Our target was a secretion system C-terminal sorting domain-containing protein from Robiginitalea, and the sequence used may be just one domain of it.

Target sequence: MKQIYLLLFFMGTFGLAAQQTDAVAGSGEARIRLHPNPATANVVYIESDSAAPKTVRVYDLFGKVVLERRLSGDALAIDLLVPGVYMVRVEQKGRYATKKLVVR

The site lay across β-strands bearing Val85, Met87, Lys99, Lys100 and Val102, together with loop residues including Leu61 and Phe62.

We began with a helical minibinder of 73 residues: DEEEEEDDDEELLLRRVERLARRYRRRLQNDGGSDEAIREATRAFNDFLLQAPDLSDKMLLRARRIIRRLRNQ

This is the structural model for those sequences.
Amino acid sequence: MKQIYLLLFFMGTFGLAAQQTDAVAGSGEARIRLHPNPATANVVYIESDSAAPKTVRVYDLFGKVVLERRLSGDALAIDLLVPGVYMVRVEQKGRYATKKLVVR
Amino acid sequence: DEEEEEDDDEELLLRRVERLARRYRRRLQNDGGSDEAIREATRAFNDFLLQAPDLSDKMLLRARRIIRRLRNQ
Repeated sequence: MKQIYLLLFFMGTFGLAAQQTDAVAGSGEARIRLHPNPATANVVYIESDSAAPKTVRVYDLFGKVVLERRLSGDALAIDLLVPGVYMVRVEQKGRYATKKLVVR
Repeated sequence: DEEEEEDDDEELLLRRVERLARRYRRRLQNDGGSDEAIREATRAFNDFLLQAPDLSDKMLLRARRIIRRLRNQ
């Protein structure tokens, strides 16, 4: 039933590191990658140049927080999100970035 | 006349977002921003935006700015 969710959670622990953005360049905003986008499964990956925990907030079009998580890895479960366009704010080490997320 | 296929598909989408926002502005003002009205508006805006899956971040920010004004009257 939720085999994709479980598999992506497992693979998320071995997940891709954002190797192209080094951690020493931590001036200004956090550098993150959010994929897949559009998302068609129940998990997306938030990769950054740091292993520090991430605080993730997902906002709908009106600015309401519809999902909030603290991640120690890269995998974000999105099974609670209906199809739509969202903004994802990621905060890590006192820095933040905002990315568009399209859920199908 | 339909203008969906003019030179900038994203600009046409934003104009439709503005038209939809104008339609919902009156309802949201009358209802005081009820949860039901906001939920209905959110669905309508998502239906429009999902038609343009390559919507750039810049255009999404512009669309969100239009949409968020509906609550901040």

Its second and third helices, and the loop between them, faced the site. Each variant carried binder mutations made on the parent sequence, meaning the best design up to then, and was compared with it. The structures and binding effects here may look plausible, but all were computed and none measured.

The first variant changed Leu60 to His, in the third helix, and was favored by the calculation. Leucine had rested against the target's Val85, Met87 and Lys100, whereas histidine touched Val85 and Lys100 alone. Losing a contact hardly explained the gain, but His60 entered the parent sequence.

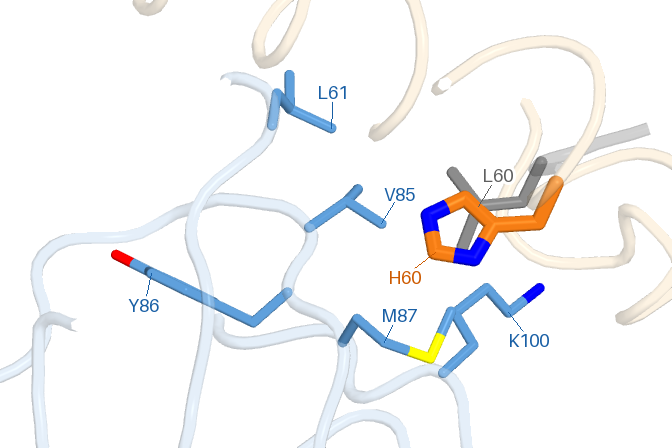
Leu60 to His near the target's Val85, Met87 and Lys100, with the old side chain gray, the new one orange and target residues blue. Only one of the repeated predictions is pictured each time, with dashes for its possible hydrogen bonds; the text follows the consensus of the predictions, so the two can differ.

Next came Leu49 to Met, Leu50 to Ala and Arg68 to Tyr, a combination far inferior by the score. The two leucines of the second helix had covered the target's Leu61 and its Pro83 to Val85 stretch, while Arg68 lay against Phe62 and Gly63. No reliable complex emerged. Alanine may have left hydrophobic surface uncovered, though any of the three could have been responsible.

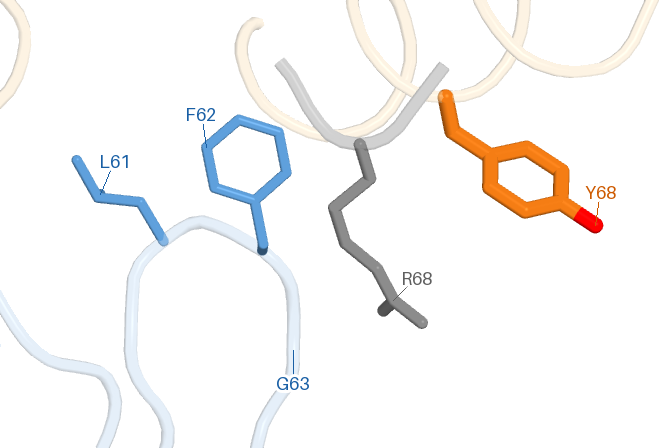
Arg68 to Tyr, overlaid on the parent's pose, beside the target's Leu61, Phe62 and Gly63.

With Phe45 to Leu and Arg64 to Met, the binder was much less likely to bind, by the model. Phe45 had only grazed the target's Leu61. Arg64, in the third helix, had packed against the target's Leu61 and Met87 and hydrogen-bonded to the backbone of Asp60. Methionine's side chain could not supply that bond, and the binder's placement became uncertain.

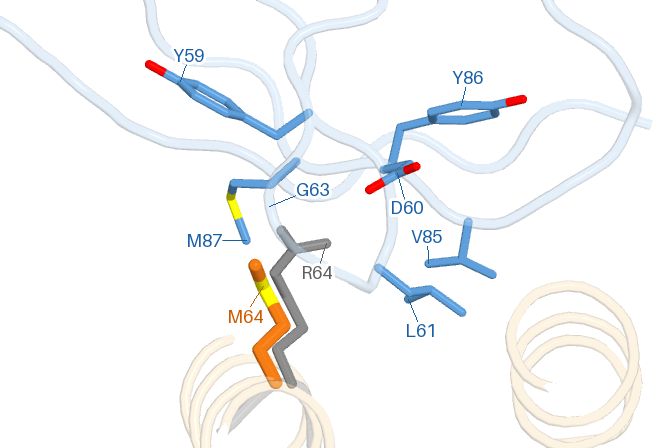
Arg64 to Met, overlaid on the parent's pose, near the target's Asp60, Leu61 and Met87.

Asp54 to Glu, Leu61 to Gln and Arg71 to Ser were together strongly disfavored by the calculation. Asp54, in the loop, had brushed the target's Lys100, the binder's Leu61 had sat on Met87, and Arg71 had lain against Phe62. The variant had no trustworthy pose. A polar glutamine and a short serine may have been poor partners for those greasy side chains.

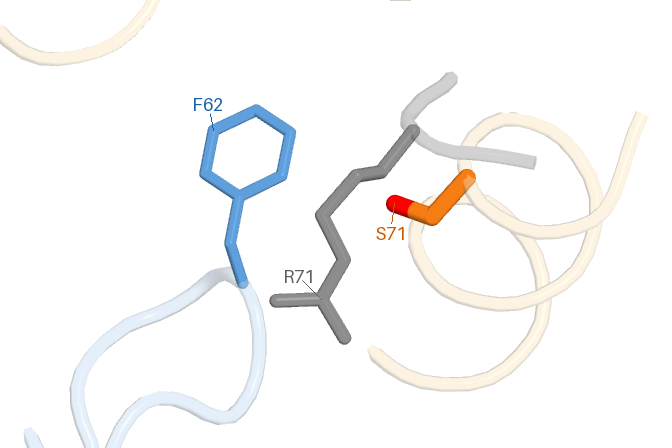
Arg71 to Ser, overlaid on the parent's pose, beside the target's Phe62.

Then Arg64 to Met was tried alone, and it was far inferior by the score. Again the binder found no dependable position, so this mutation could have sufficed for the earlier result with Leu45. In this parent sequence, with histidine at 60, the arginine's hydrogen bond or its packing apparently mattered a great deal.

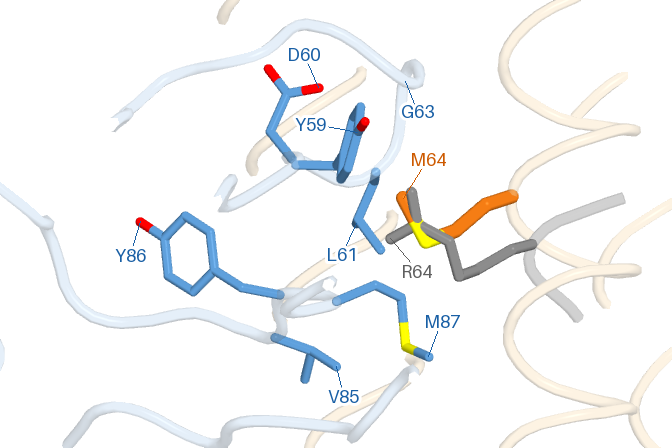
Arg64 to Met near the target's Asp60, Leu61 and Met87.

The following variant combined Ser56 to Thr, His60 to Leu and Arg64 to Met, and was more likely to bind, by the model. Thr56, like the serine, made no lasting contact. Leu60 recovered the contact with the target's Met87, and Met64 packed against the target's Leu61 and Met87 without the old hydrogen bond. Nearby, the binder's Leu55 settled against Lys100 and its Asp57 formed a salt bridge with Lys99.

So the same methionine fared very differently in different company. Perhaps Leu60 and Met64 formed a continuous hydrophobic surface that histidine interrupted, although Thr56 may have contributed. All three were carried forward.

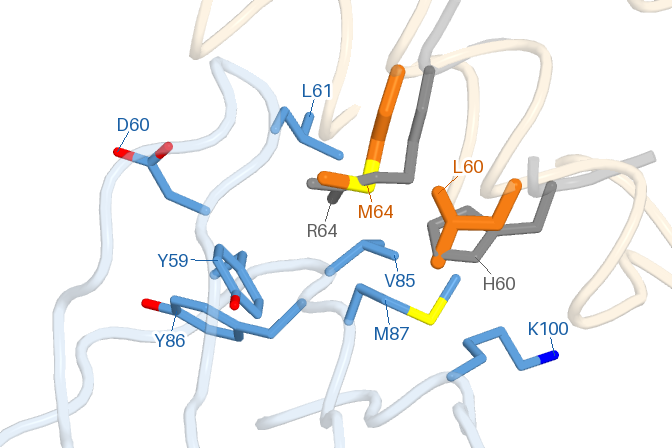
Arg64 to Met and His60 to Leu, facing the target's Leu61, Val85, Met87 and Lys100.

Glu4 to Ser with Leu50 to Met was superior by the score. Position 4, in the first helix, stayed clear of the target. Leu50 had by now been touching only the target's Val85, while the longer, flexible methionine also reached Gly84, Val102 and Arg104. That wider coverage was the likelier explanation, and both mutations joined the parent sequence.

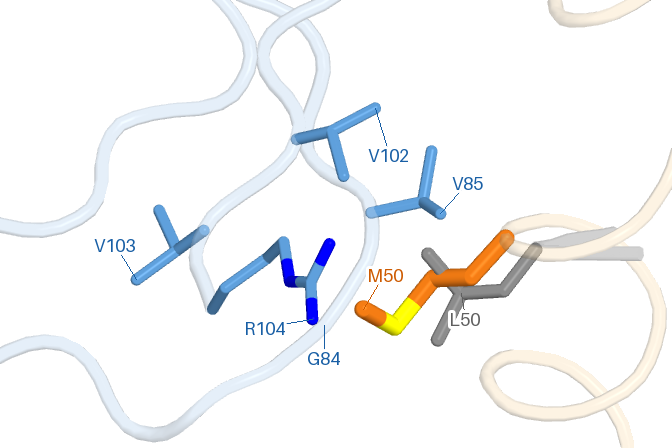
Leu50 to Met beside the target's Gly84, Val85, Val102 and Arg104.

The calculation heavily disfavored Leu55 to Val paired with Leu61 to Phe. Valine preserved the loop's backbone hydrogen bond to the target's Lys100 but no longer packed against it. Phe61 still met Met87, yet the binder's Leu60 lost its contact with Met87, and its Met50 left Val85. New contacts appeared at the target's Phe62, suggesting that the binder had shifted at the expense of its hold on the strands.

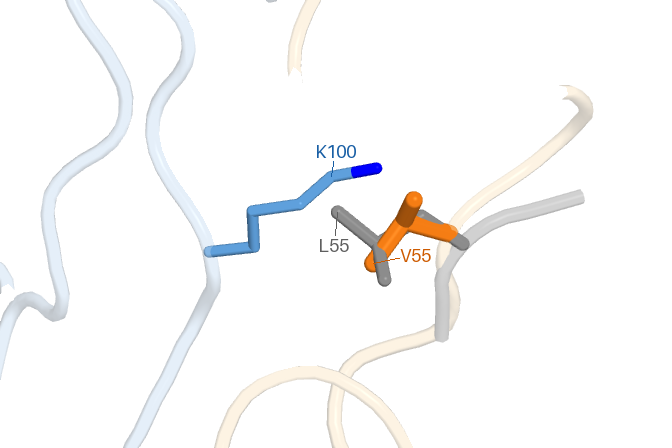
Leu55 to Val next to the target's Lys100.

Leu55 to Ile and Leu60 to Phe gave a variant far less likely to bind, by the model. Isoleucine kept the packing against the target's Lys100 but lost the backbone hydrogen bond. Phe60 added the target's Leu61 and Tyr86 to its contacts, and the binder's Leu61 reached Thr98. These extra contacts did not compensate, perhaps because the ring or the β-branched isoleucine disturbed the loop's fit.

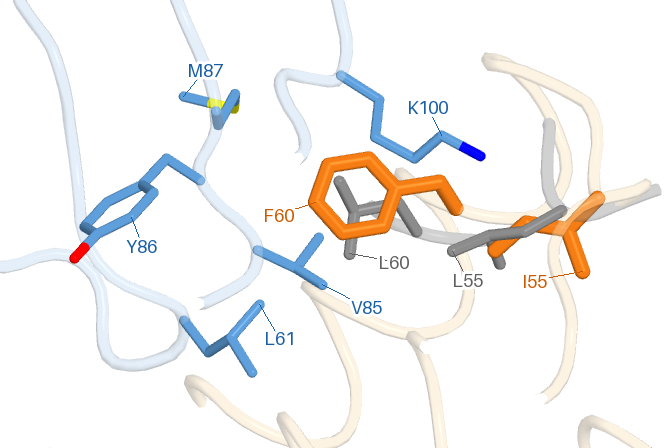
Leu60 to Phe and Leu55 to Ile, with the target's Leu61, Val85, Tyr86, Met87 and Lys100.

In the second helix, Ala37 to Ile with Thr42 to Asp was favored by the calculation. Position 37 had no stable contact before or after. Asp42 packed against the target's Phe62, which threonine had only skimmed, and the binder's Asn46 gained a contact with the target's Leu61. Aspartate was an unexpected partner for an aromatic ring, so the helix may simply have seated better. Both mutations were kept.

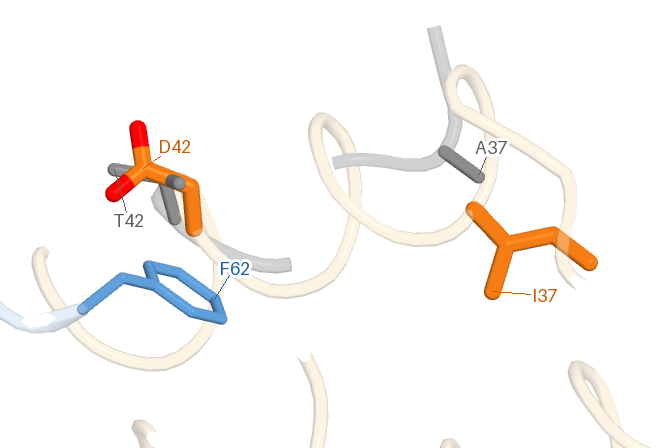
Thr42 to Asp and Ala37 to Ile, with the target's Phe62.

Phe45 to Leu, Ala52 to Gln and Met59 to Val were inferior by the score. Positions 52 and 59 did not engage the target. Leu45 exchanged a faint contact with the target's Leu61 for packing against Phe62, while the binder's Arg68 lost its own contact with that ring. The exchange may have been a poor one, or valine may have weakened the third helix.

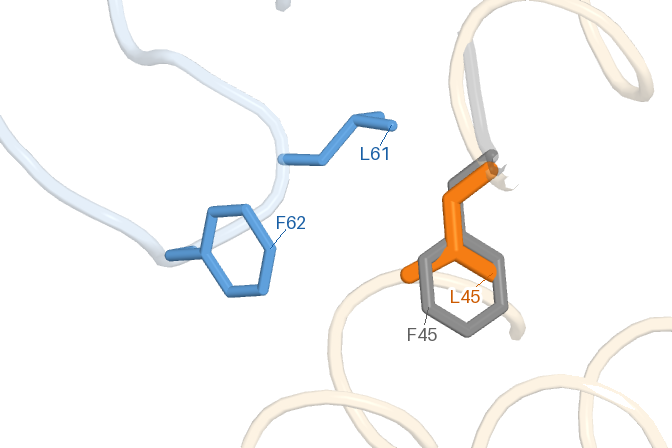
Phe45 to Leu near the target's Leu61 and Phe62, with the old binder overlaid on the new pose.

Ile38 to Thr together with Leu55 to Gly was strongly disfavored by the calculation. Ile38 had lain against the target's Phe62, and Leu55 had held Lys100 through both backbone and side chain. No convincing pose remained. Plausibly, hydrophobic contact was reduced in two places at once, and glycine also loosened the loop.

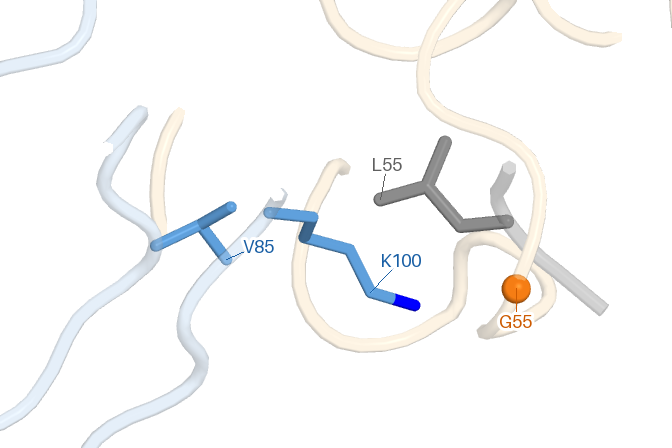
Leu55 to Gly, overlaid on the parent's pose, near the target's Val85 and Lys100.

Glu11 to Ile and Leu20 to Ile left the score essentially level. Both lay in the first helix, without sustained target contact. The binder's Phe45 picked up a contact with the target's Phe62, to no evident benefit, and the parent sequence stood.

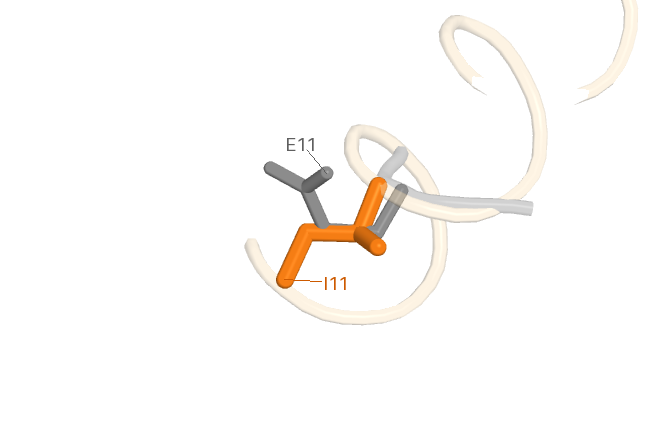
Glu11 to Ile, with no target residue close enough to draw.

Gln29 to Lys was about as likely to bind as the parent, by the model. Neither side chain engaged the target from this first-helix position, and the added charge was not adopted.

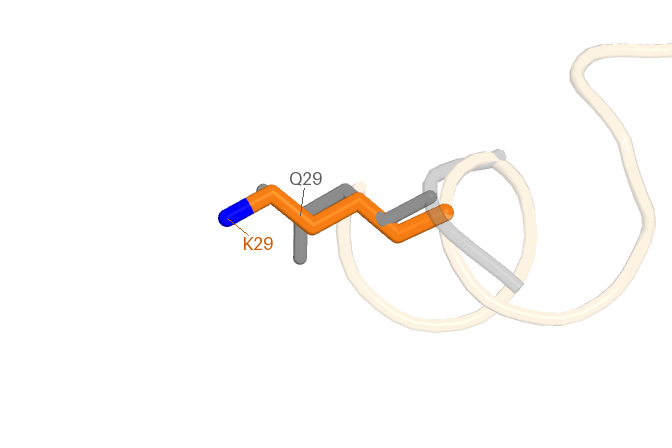
Gln29 to Lys, with no target residue within drawing range.

Ala41 to Leu with Asn46 to Tyr proved far inferior by the score. Ala41 had just reached the target's Phe62. Asn46 had fitted against the target's Leu61 and Gly84 while hydrogen-bonding to the backbone of Val85. The variant could not be placed reliably, possibly because the larger side chains crowded the interface and tyrosine could not reproduce that bond.

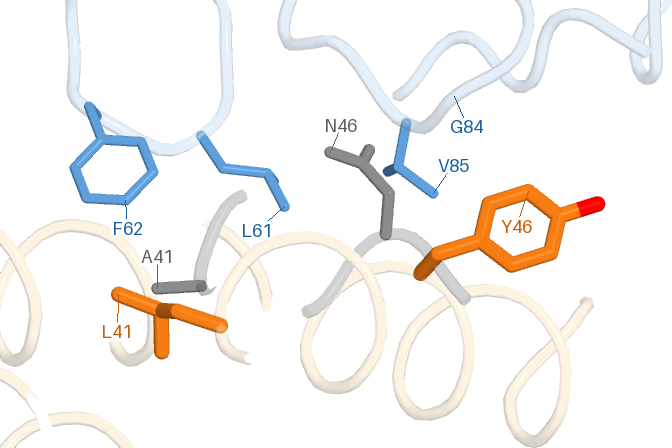
Asn46 to Tyr and Ala41 to Leu, overlaid on the parent's pose, with the target's Leu61, Phe62, Gly84 and Val85.

A variant carrying Leu49 to Arg, Asp57 to Phe and Leu60 to Phe was much less likely to bind, by the model. Leu49 had covered the target's Leu61, and Leu60 its Val85, Met87 and Lys100. Asp57 had paired with Lys99 and hydrogen-bonded to the backbone of Lys100. The pose became indeterminate, as might follow from removing a salt bridge, placing a charge on a hydrophobic patch and adding bulk all at once.

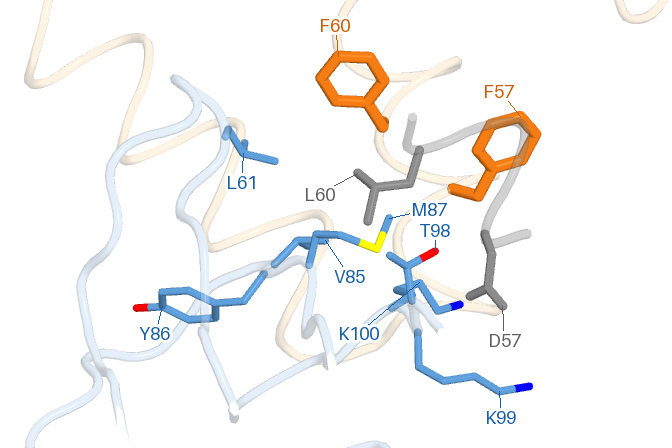
Leu60 to Phe and Asp57 to Phe, overlaid on the parent's pose, with the target's Val85, Met87, Lys99 and Lys100.

The calculation was indifferent to Asp31 to Glu. This first-helix position kept its charge and stayed off the interface, and the parent sequence was retained.

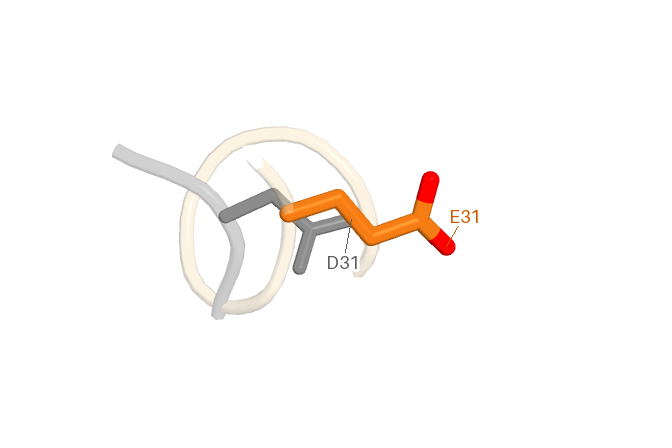
Asp31 to Glu, with no target residue near enough to show.

Leu55 to Phe with Met64 to Val was disfavored by the calculation. Phe55 kept both interactions with the target's Lys100, and Val64 still touched the target's Leu61 and Met87. The binder's Met50 even gained Pro83, and its Arg68 bonded to the backbone of the target's Leu61. The contacts therefore did not explain the decline, though valine is generally less suited to a helix than methionine.

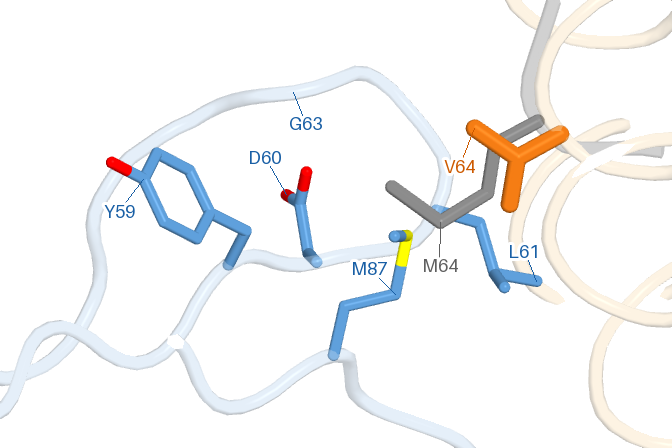
Met64 to Val near the target's Leu61 and Met87.

Glu40 to Ala, in the second helix, was roughly equivalent by the score. Neither residue held a contact with the target, and although the binder's Arg68 now touched the target's Gly63, the parent sequence stayed.

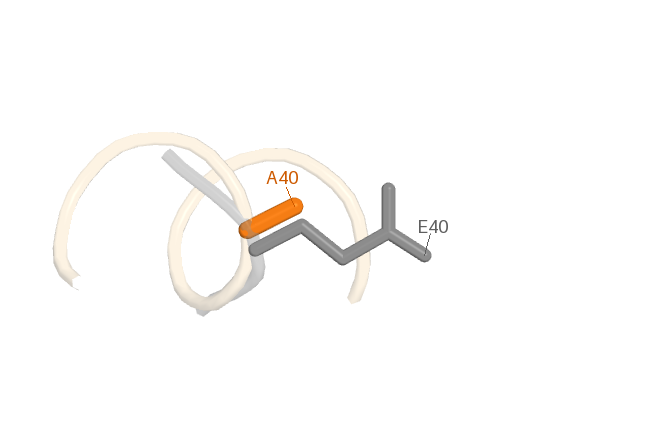
Glu40 to Ala, with no target residue close enough to appear.

The best design overall was thus the one that introduced Ile37 and Asp42: DEESEEDDDEELLLRRVERLARRYRRRLQNDGGSDEIIREADRAFNDFLMQAPDLTDKMLLRAMRIIRRLRNQ

It also carried Ser4, Met50, Thr56 and Met64, with position 60 back at leucine. It was far superior to the start by the score, and its interface was predicted with confidence.

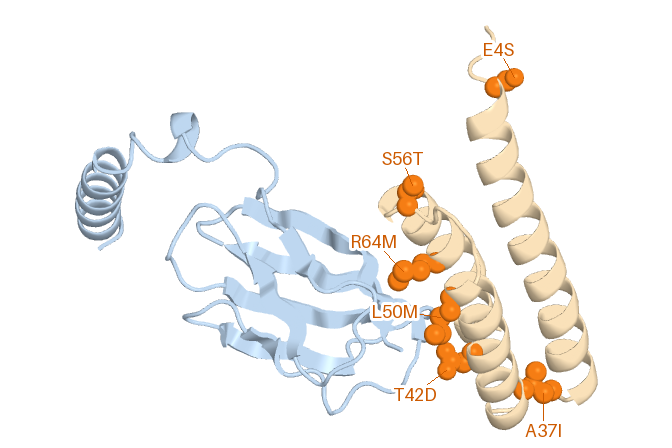
The final complex, with the target pale blue, the binder pale orange and the side chains that differ from the start as orange spheres.

So what did this target want? The predictions favored a mostly hydrophobic face of aliphatic side chains. The binder's Leu49, Leu60, Leu61 and Met64 covered the patch formed by the target's Leu61, Val85 and Met87, and Met50 extended toward Val102. The target's Phe62 was surrounded by the binder's Ile38, Asp42, Ile67, Leu70, Arg68 and Arg71. Polar anchors came from the binder's Asn46, bonded to the Val85 backbone, Asp57, paired with Lys99, and Leu55, whose backbone and side chain both held Lys100.

The predictions argued against aromatic replacements at binder positions 46, 55, 57, 60 and 61, against shortening Leu55 or Met50's position to a much smaller residue, and against polar substitutes for the interface's hydrophobic side chains, although these were all tested in combinations. Mutations confined to the first helix changed little. Finally, positions 60 and 64 seemed best chosen together: the predictions favored histidine with arginine, or leucine with methionine alongside Thr56, and strongly disfavored histidine with methionine.